# Substitutions in a minibinder against thymidine kinase

The target is thymidine kinase, the enzyme that phosphorylates thymidine. The site on it combines a hydrophobic patch with charged loops.

Target sequence: MERGIITVITGPMFSEKSGELIKRCQKLQQFGRKTVQAYKPAEDNRFGTEQIVSRIGYSLPAASIPRELTTAWMERITADSEQVDVVAFDEAQFFSGQIVQLVQELAYRGKQIICDGLNMDYRGQPFGSMGSLMAIADEIVRLTAYCAVCGDSHASFTQRIVNGKPAELGPVFLIGDTESYEPRCRRCFVPPHKAAETQAAAGKAAE

Starting minibinder, 77 residues: NEELINYEEVFMLLFLATVMEHEKEDSLNLLKKGEISKKEYEEALKYLEELGKKQRAKPKAKYKIKRLEKRAEKALQ

Structure prediction before any mutation:
């Protein structure tokens, strides 16, 4: 039996990573005549069949599984995937480091693996196990979004916004804060460790 | 689309948990550097705990709650 391959789809929020995963899985099902088992991280301890959903209206059935992948869960996933050709993991940044071992074991068993997830967190730093997944991948699909500030098509960062401004590093003393997220390019991204300097400069200019 | 709204809410809850873990670590580092007091650190931790409770307690669409219960029933079969 031939060994499987590992594909990792990555990018910031709003880059349609889940849509790319669904598209690839559906093409494998429809045109490749492959069977697919997809997984997504569970929000709580209730596990069952859910959907991976894209903003353009496509969906793919997926089993919700715990973020902490115990040996028992990895064995269960391996057994459940024995009869399928393709195993997909949505939002893989949320799984513990065991996801890297699991993906390699499944590929060794001949499965085609497709993972999607955020490569960077809101600080612009590596998110969870995504860096390790990218390192072992045979194929990396790096998606971007459009920058919310300047419209550039190469937005690769997930910007955290608090009170309408880039989030500052450190204290959570801002009671009543609202927060949101938007994609930004490297030019417009303000990492938390720089946000205080940027806001101080803006206050100075207003004087 | 109800399925997209529910999917995005779960994603954001998981993402917020990650943000709160990082903010706890940053607050501890500020305390160690002497940039905040122990009282300020304890207030930050309390704020993060309450924020997490508020996010988890937000009303979810009734169809999402019903759907999770149905999935649990299937998993037990």
């Amino acid at each position: 039996m031939e060994r499987g391959i590992i594909t990792v789809i990555t990018g910031p929020m709003f880059s349609e990573k889940s849509g790319e995963l669904i598209k690839r899985c559906q093409k494998l099902q429809q045109f490749g005549r492959k069977t697919v088992q997809a997984y997504k991280p569970a929000e709580d301890n209730r596990f069952g069949t859910e959907q991976i959903v894209s903003r353009i209206g496509y969906s793919l059935p997926a089993a919700s599984i715990p973020r902490e992948l115990t040996t028992a869960w990895m064995e269960r996933i391996t057994a459940d995937s024995e009869q399928v050709d393709v195993v997909a993991f949505d939002e893989a940044q949320f799984f513990s480091g065991q996801i890297v071992q699991l993906v390699q074991e499944l590929a060794y068993r001949g499965k085609q693996i497709i993972c999607d997830g955020l490569n960077m967190d809101y600080r612009g730093q590596p998110f969870g196990s995504m860096g390790s997944l990218m390192a072992i991948a045979d194929e990396i699909v790096r998606l971007t979004a459009y920058c919310a500030v300047c419209g550039d098509s190469h937005a690769s960062f997930t910007q955290r916004i608090v009170n309408g401004k880039p989030a500052e590093l450190g204290p959570v003393f801002l009671i009543g804060d609202t927060e949101s997220y938007e994609p930004r390019c490297r030019r417009c991204f303000v990492p938390p460790h720089k946000a205080a300097e940027t806001q101080a400069a803006a206050g100075k200019a207003a004087e | 689309n109800e399925e997209l709204i529910n999917y995005e809410e779960v994603f954001m809850l998981l993402f917020l948990a990650t943000v709160m873990e990082h903010e706890k670590e940053d607050s501890l580092n500020l305390l160690k550097k002497g940039e905040i007091s122990k009282k300020e650190y304890e207030e930050a931790l309390k704020y993060l705990e309450e924020l997490g409770k508020k996010q988890r307690a937000k009303p979810k669409a009734k169809y999402k709650i019903k759907r999770l219960e149905k999935r649990a029933e299937k998993a037990l079969q």

The binder's first helix lays Phe11, Leu14 and Phe15 against a patch that includes target Met13, Phe94, Leu118 and Phe127. Target Glu43, Arg55 and Arg123 provide polar partners.

All structures and binding outcomes here are computed, not measured. Each variant is made from, and compared with, the best design so far, called the parent.

## 1. E40D and E69Y

What do E40D and E69Y do in the binder's second helix?

They bring a predicted loss, and the complex cannot be modelled reliably. Neither glutamate has a stable target contact in the parent, so the contacts do not explain this.

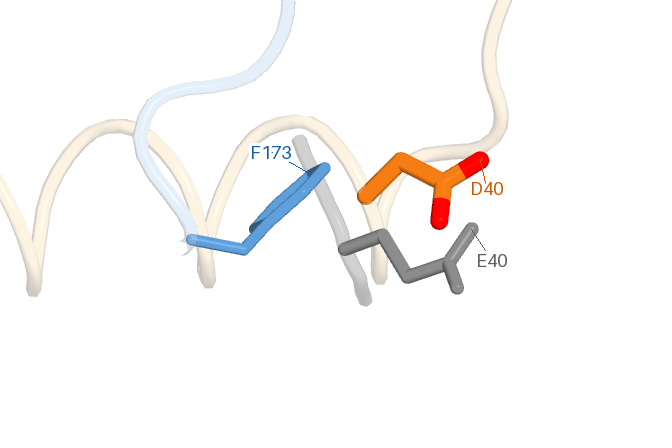
E40D overlaid on the parent's pose near target Phe173, with the old side chain gray, the new one orange and the target blue. These views use one predicted model apiece and draw its polar contacts as dashes; the discussion ignores those that don't recur across predictions.

## 2. Y7G and R56H

How does the binder fare with Y7G and R56H?

The pair is predicted to be neutral and is not kept. Binder Tyr7 hydrogen-bonds to target Ser18, Asp90 and Glu91 and rests against Lys40, Ile52 and Val53, all of which glycine gives up. Binder Arg56 forms a salt bridge with target Glu43, which histidine only grazes. The pose shifts too, parting binder Leu4 from target Val53 and binder Phe15 from target Phe94. These contacts appear dispensable here.

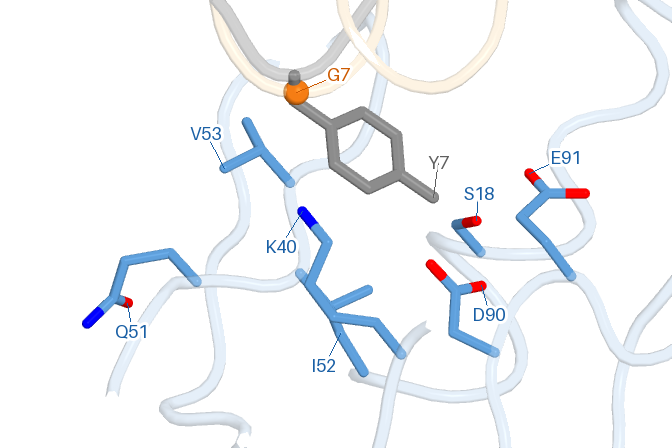
Y7G with target Ser18, Lys40, Val53, Asp90 and Glu91.

## 3. H22Q and A72L

What follows from H22Q with A72L?

This variant is a poorer predicted binder, with no dependable placement. In the parent, binder His22 lies against target Tyr122 and Arg123 and hydrogen-bonds to the latter, while binder Ala72 has no steady partner. Disturbing the Arg123 contact is a plausible cause, though neither substitution is tested alone.

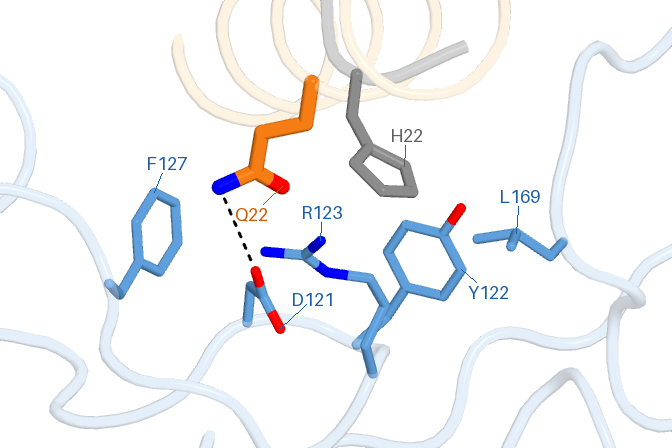
H22Q with target Asp121, Tyr122 and Arg123.

## 4. I36W and K60N

Do I36W and K60N change predicted binding?

They are expected to hurt. Neither Ile36, in the binder's loop, nor Lys60, in its second helix, consistently touches the target. The variant's pose is uncertain, for reasons the contacts do not reveal.

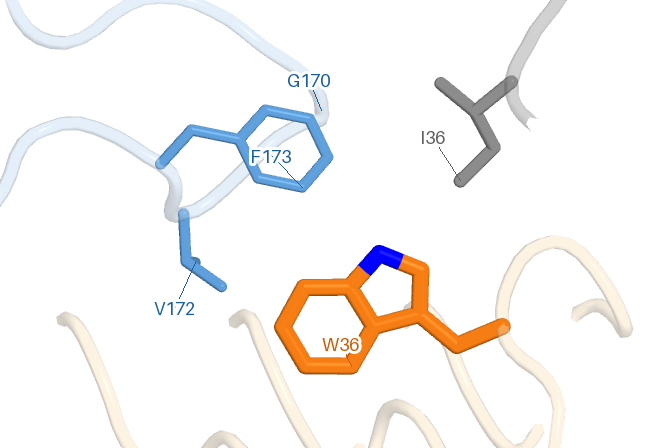
I36W overlaid on the parent's pose, with target Gly170, Val172 and Phe173.

## 5. E3P and M12Y

What is the effect of E3P and M12Y in the first helix?

It is predicted to be deleterious, and no reliable pose emerges. In the parent, binder Glu3 just brushes target Gln51 and Val53, and binder Met12 sits against target Tyr181. A rigid tyrosine may not fit where flexible methionine does, or proline may disturb the start of the helix.

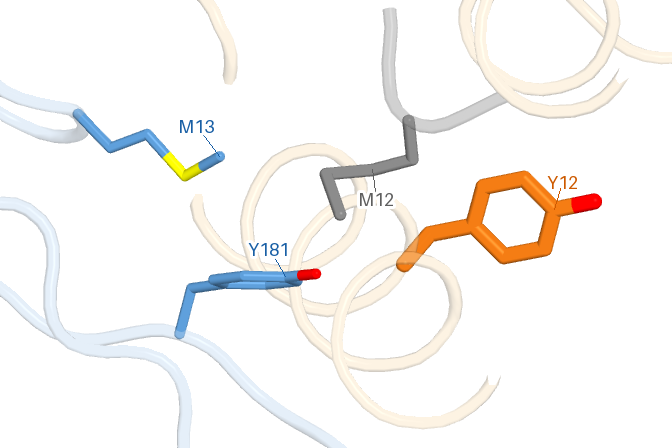
M12Y overlaid on the parent's pose, with target Met13 and Tyr181.

## 6. E3D and D26E

What happens when E3D and D26E exchange one acid for another?

The variant is expected to be a weaker binder and cannot be placed with confidence. Binder Glu3 is marginal to the parent's interface, whereas binder Asp26 leans on target Leu169. Charge is conserved, so side-chain length or helix preference may be responsible.

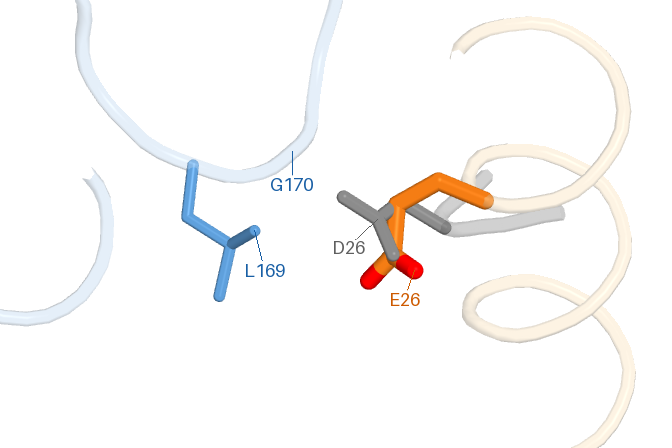
D26E overlaid on the parent's pose, with target Leu169 and Gly170.

## 7. R67Q and E69Y

How do R67Q and E69Y compare with the parent?

The result is a predicted loss, with an unresolved pose. Binder Arg67 and Glu69 make no lasting target contacts that could account for it. E69Y also appears in variant 1, which casts suspicion on it without isolating it.

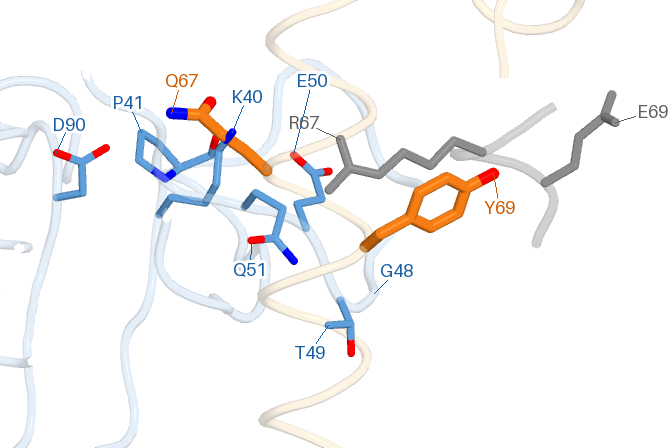
R67Q and E69Y overlaid on the parent's pose, with target Lys40, Thr49, Glu50 and Gln51.

## 8. F15V and D26H

What comes of combining F15V with D26H?

The combination is expected to hurt, and its modelled position is unreliable. Binder Phe15 nestles among target Met13, Phe94, Leu118, Phe127 and Tyr181 in the parent. Short, β-branched valine probably cannot fill that space, although D26H may also upset the contact with target Leu169.

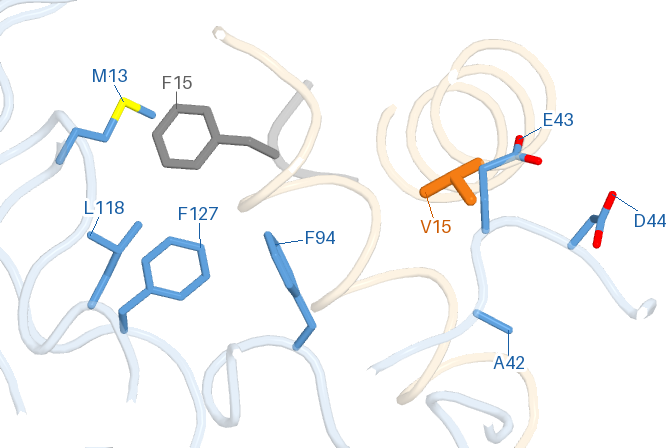
F15V overlaid on the parent's pose, with target Met13, Phe94, Leu118 and Phe127.

## 9. Y7L and F15I

What if Y7L and F15I make two aromatic side chains aliphatic?

That gives a poorer predicted binder with no settled pose. Variant 2 tolerates losing the contacts of binder Tyr7, so F15I is the likelier cause. Isoleucine, like valine, branches near the backbone and may not reach far enough into the hydrophobic patch.

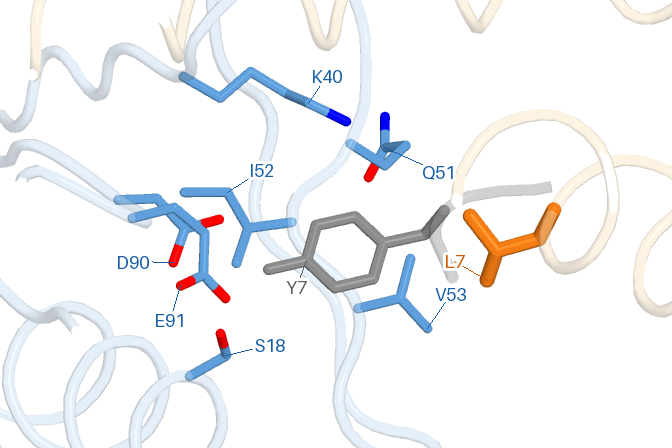
Y7L overlaid on the parent's pose, with target Ser18, Lys40, Val53 and Glu91.

## 10. F11T and H22R

Where do F11T and H22R leave the design?

They are predicted to be deleterious, and the complex becomes uncertain. In the parent, binder Phe11 contacts target Met13, Glu91, Phe94 and Leu118, a mostly nonpolar surface that small, polar threonine would cover poorly. Arginine replacing binder His22 could also be repelled by target Arg123. Either might explain the result.

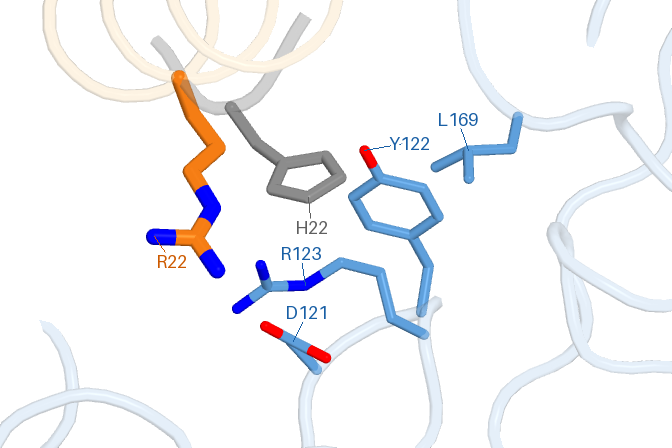
H22R overlaid on the parent's pose, with target Asp121, Tyr122 and Arg123.

## 11. F15M and L48I

What is the effect of F15M together with L48I?

It is a large predicted gain, and this variant becomes the parent. Binder Met15 keeps the phenylalanine's contacts with target Phe94, Leu118, Phe127 and Tyr181, though not Met13. Binder Ile48 meets target Pro171, where leucine had no steady partner. The pose shifts, bringing binder Met12 against target Glu179 and binder Val19 and Met20 against target Leu174.

Long, unbranched methionine may fill the patch while letting the helix settle differently, but the credit cannot be divided between the two substitutions.

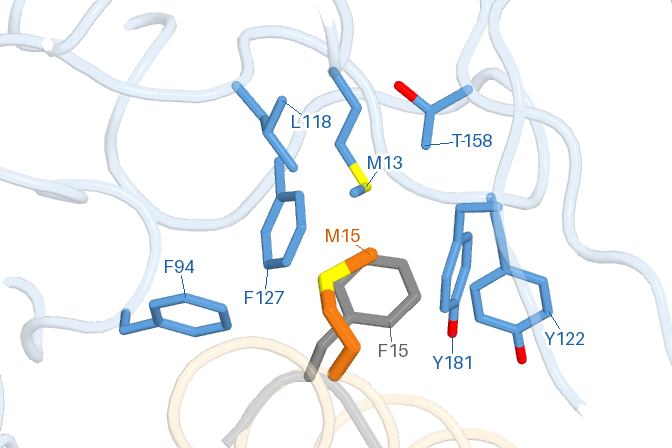
F15M with target Met13, Phe94, Leu118, Phe127 and Tyr181.

## 12. Y7A and P59I

How does this parent respond to Y7A and P59I?

The pair is expected to help, and both are carried forward. In the parent's pose, binder Tyr7 rests only on target Val53, which alanine still brushes. Binder Ile59 lightly touches target Glu179, whereas proline had no stable contact. Binder Phe11 loses target Glu91, and binder Met15 loses target Leu118.

These contacts do not explain the gain. Removing a proline may steady the second helix, but that is an inference.

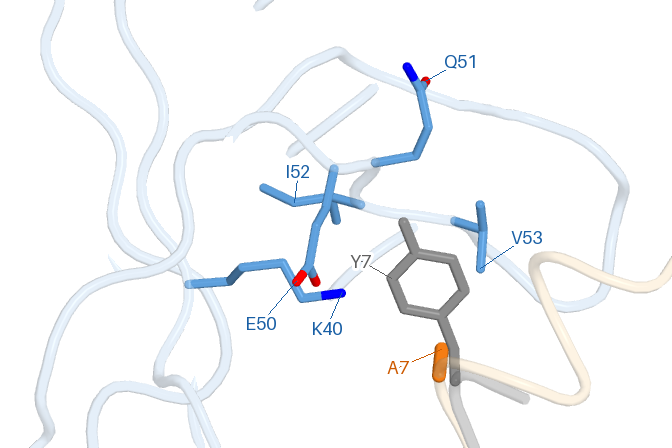
Y7A with target Lys40, Gln51, Ile52 and Val53.

## 13. E3N and L14F

Do E3N and L14F make a difference?

Predicted binding is about the same, so the parent stays. Binder Asn3 skims target Gln51 and Val53 as glutamate does. Binder Phe14 keeps the leucine's contacts with target Pro41, Glu43, Arg67 and Phe94 and adds Ala42. There seems to be room for a ring, with no evident reward.

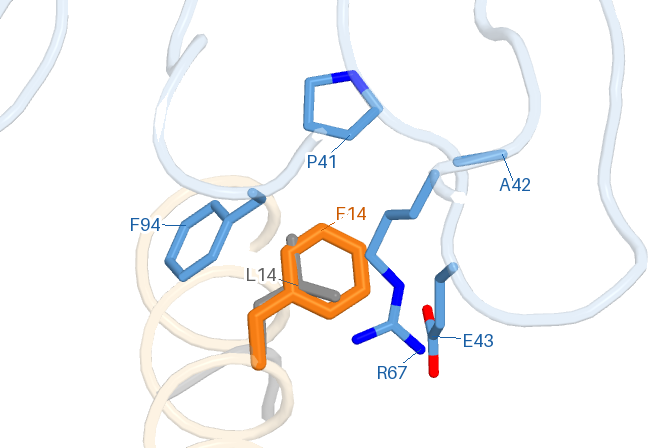
L14F with target Pro41, Ala42, Glu43, Arg67 and Phe94.

## 14. T18V and H22D

What happens with T18V and H22D?

They are predicted to be neutral and are not retained. Binder Val18 adds target Phe94 to the threonine's contact with Phe127. In the parent, binder His22 lies against target Asp121, Tyr122 and Arg123, hydrogen-bonding to Tyr122 and Arg123. Aspartate instead forms a salt bridge with Arg123, as binder Glu23 and Asp26 now do, but sits near the like charge of target Asp121. Attraction and repulsion may roughly cancel.

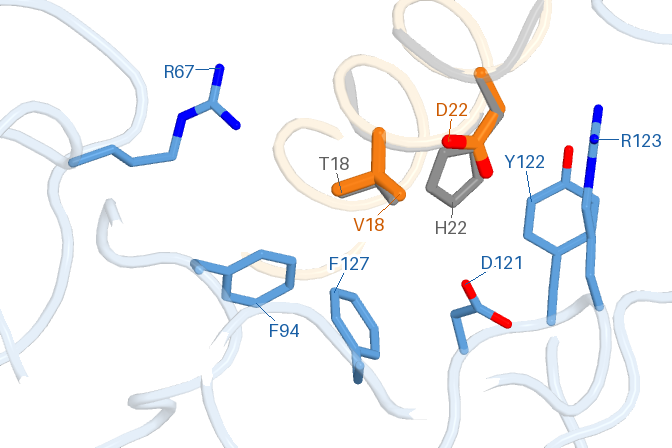
H22D and T18V with target Phe94, Asp121, Tyr122, Arg123 and Phe127.

## 15. L14M and Y47E

How do L14M and Y47E fare?

Little change in binding is expected, and the parent is kept. Binder Met14 holds the leucine's partners and adds target Ala42, while binder Glu47 touches target Pro171 as tyrosine does. Binder Met15 regains target Leu118 and binder Ile48 reaches target Leu174, so added contacts need not mean a predicted gain.

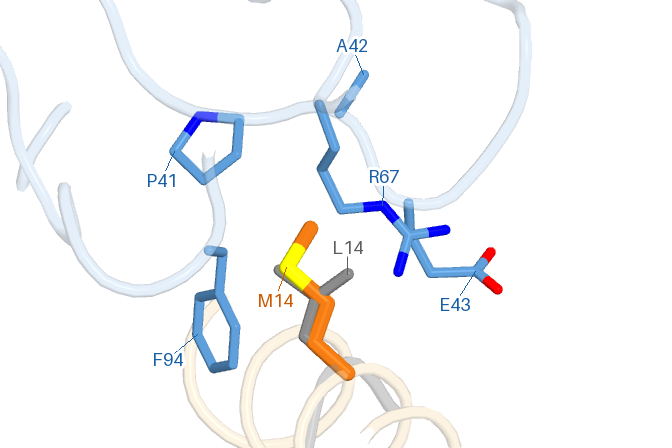
L14M with target Pro41, Ala42, Glu43, Arg67 and Phe94.

## What this target wants from a binder

The best design is variant 12, which carries Y7A, F15M, L48I and P59I and is a far better predicted binder than the start, with a confidently modelled interface.

Its sequence: NEELINAEEVFMLLMLATVMEHEKEDSLNLLKKGEISKKEYEEALKYIEELGKKQRAKIKAKYKIKRLEKRAEKALQ

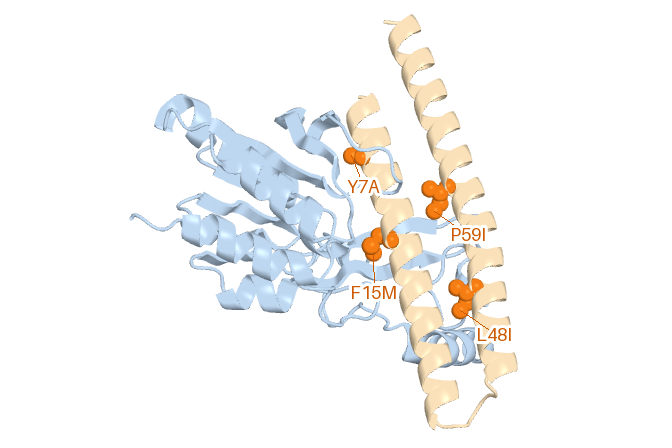
The whole final complex, with the target pale blue, the binder pale orange and side chains that differ from the start as orange spheres.

The predictions favor a hydrophobic face on the first helix, with binder Phe11, Leu14 and Met15 gathered around target Phe94. Position 15 does best with methionine, tested alongside L48I, while position 14 accepts leucine, phenylalanine or methionine. Position 7 can be small.

They also favor covering target Pro171, Leu174 and Ile175 with nonpolar side chains such as binder Val19, Met20, Ile48 and Leu51. Binder position 22 suits a partner for target Arg123, either histidine or, alongside T18V, aspartate. Complementary charges complete the modelled interface: binder Glu8, Glu21, Arg56 and Lys58 pair with target Arg55, Arg67, Glu43 and Asp177, respectively.

On the evidence of paired substitutions, the predictions argue against β-branched residues at binder position 15, a small polar residue at 11, glutamine or arginine at 22, and perhaps proline at 59. Positions without target contacts should not be assumed free to change, since several variants altered only there are poorer predicted binders.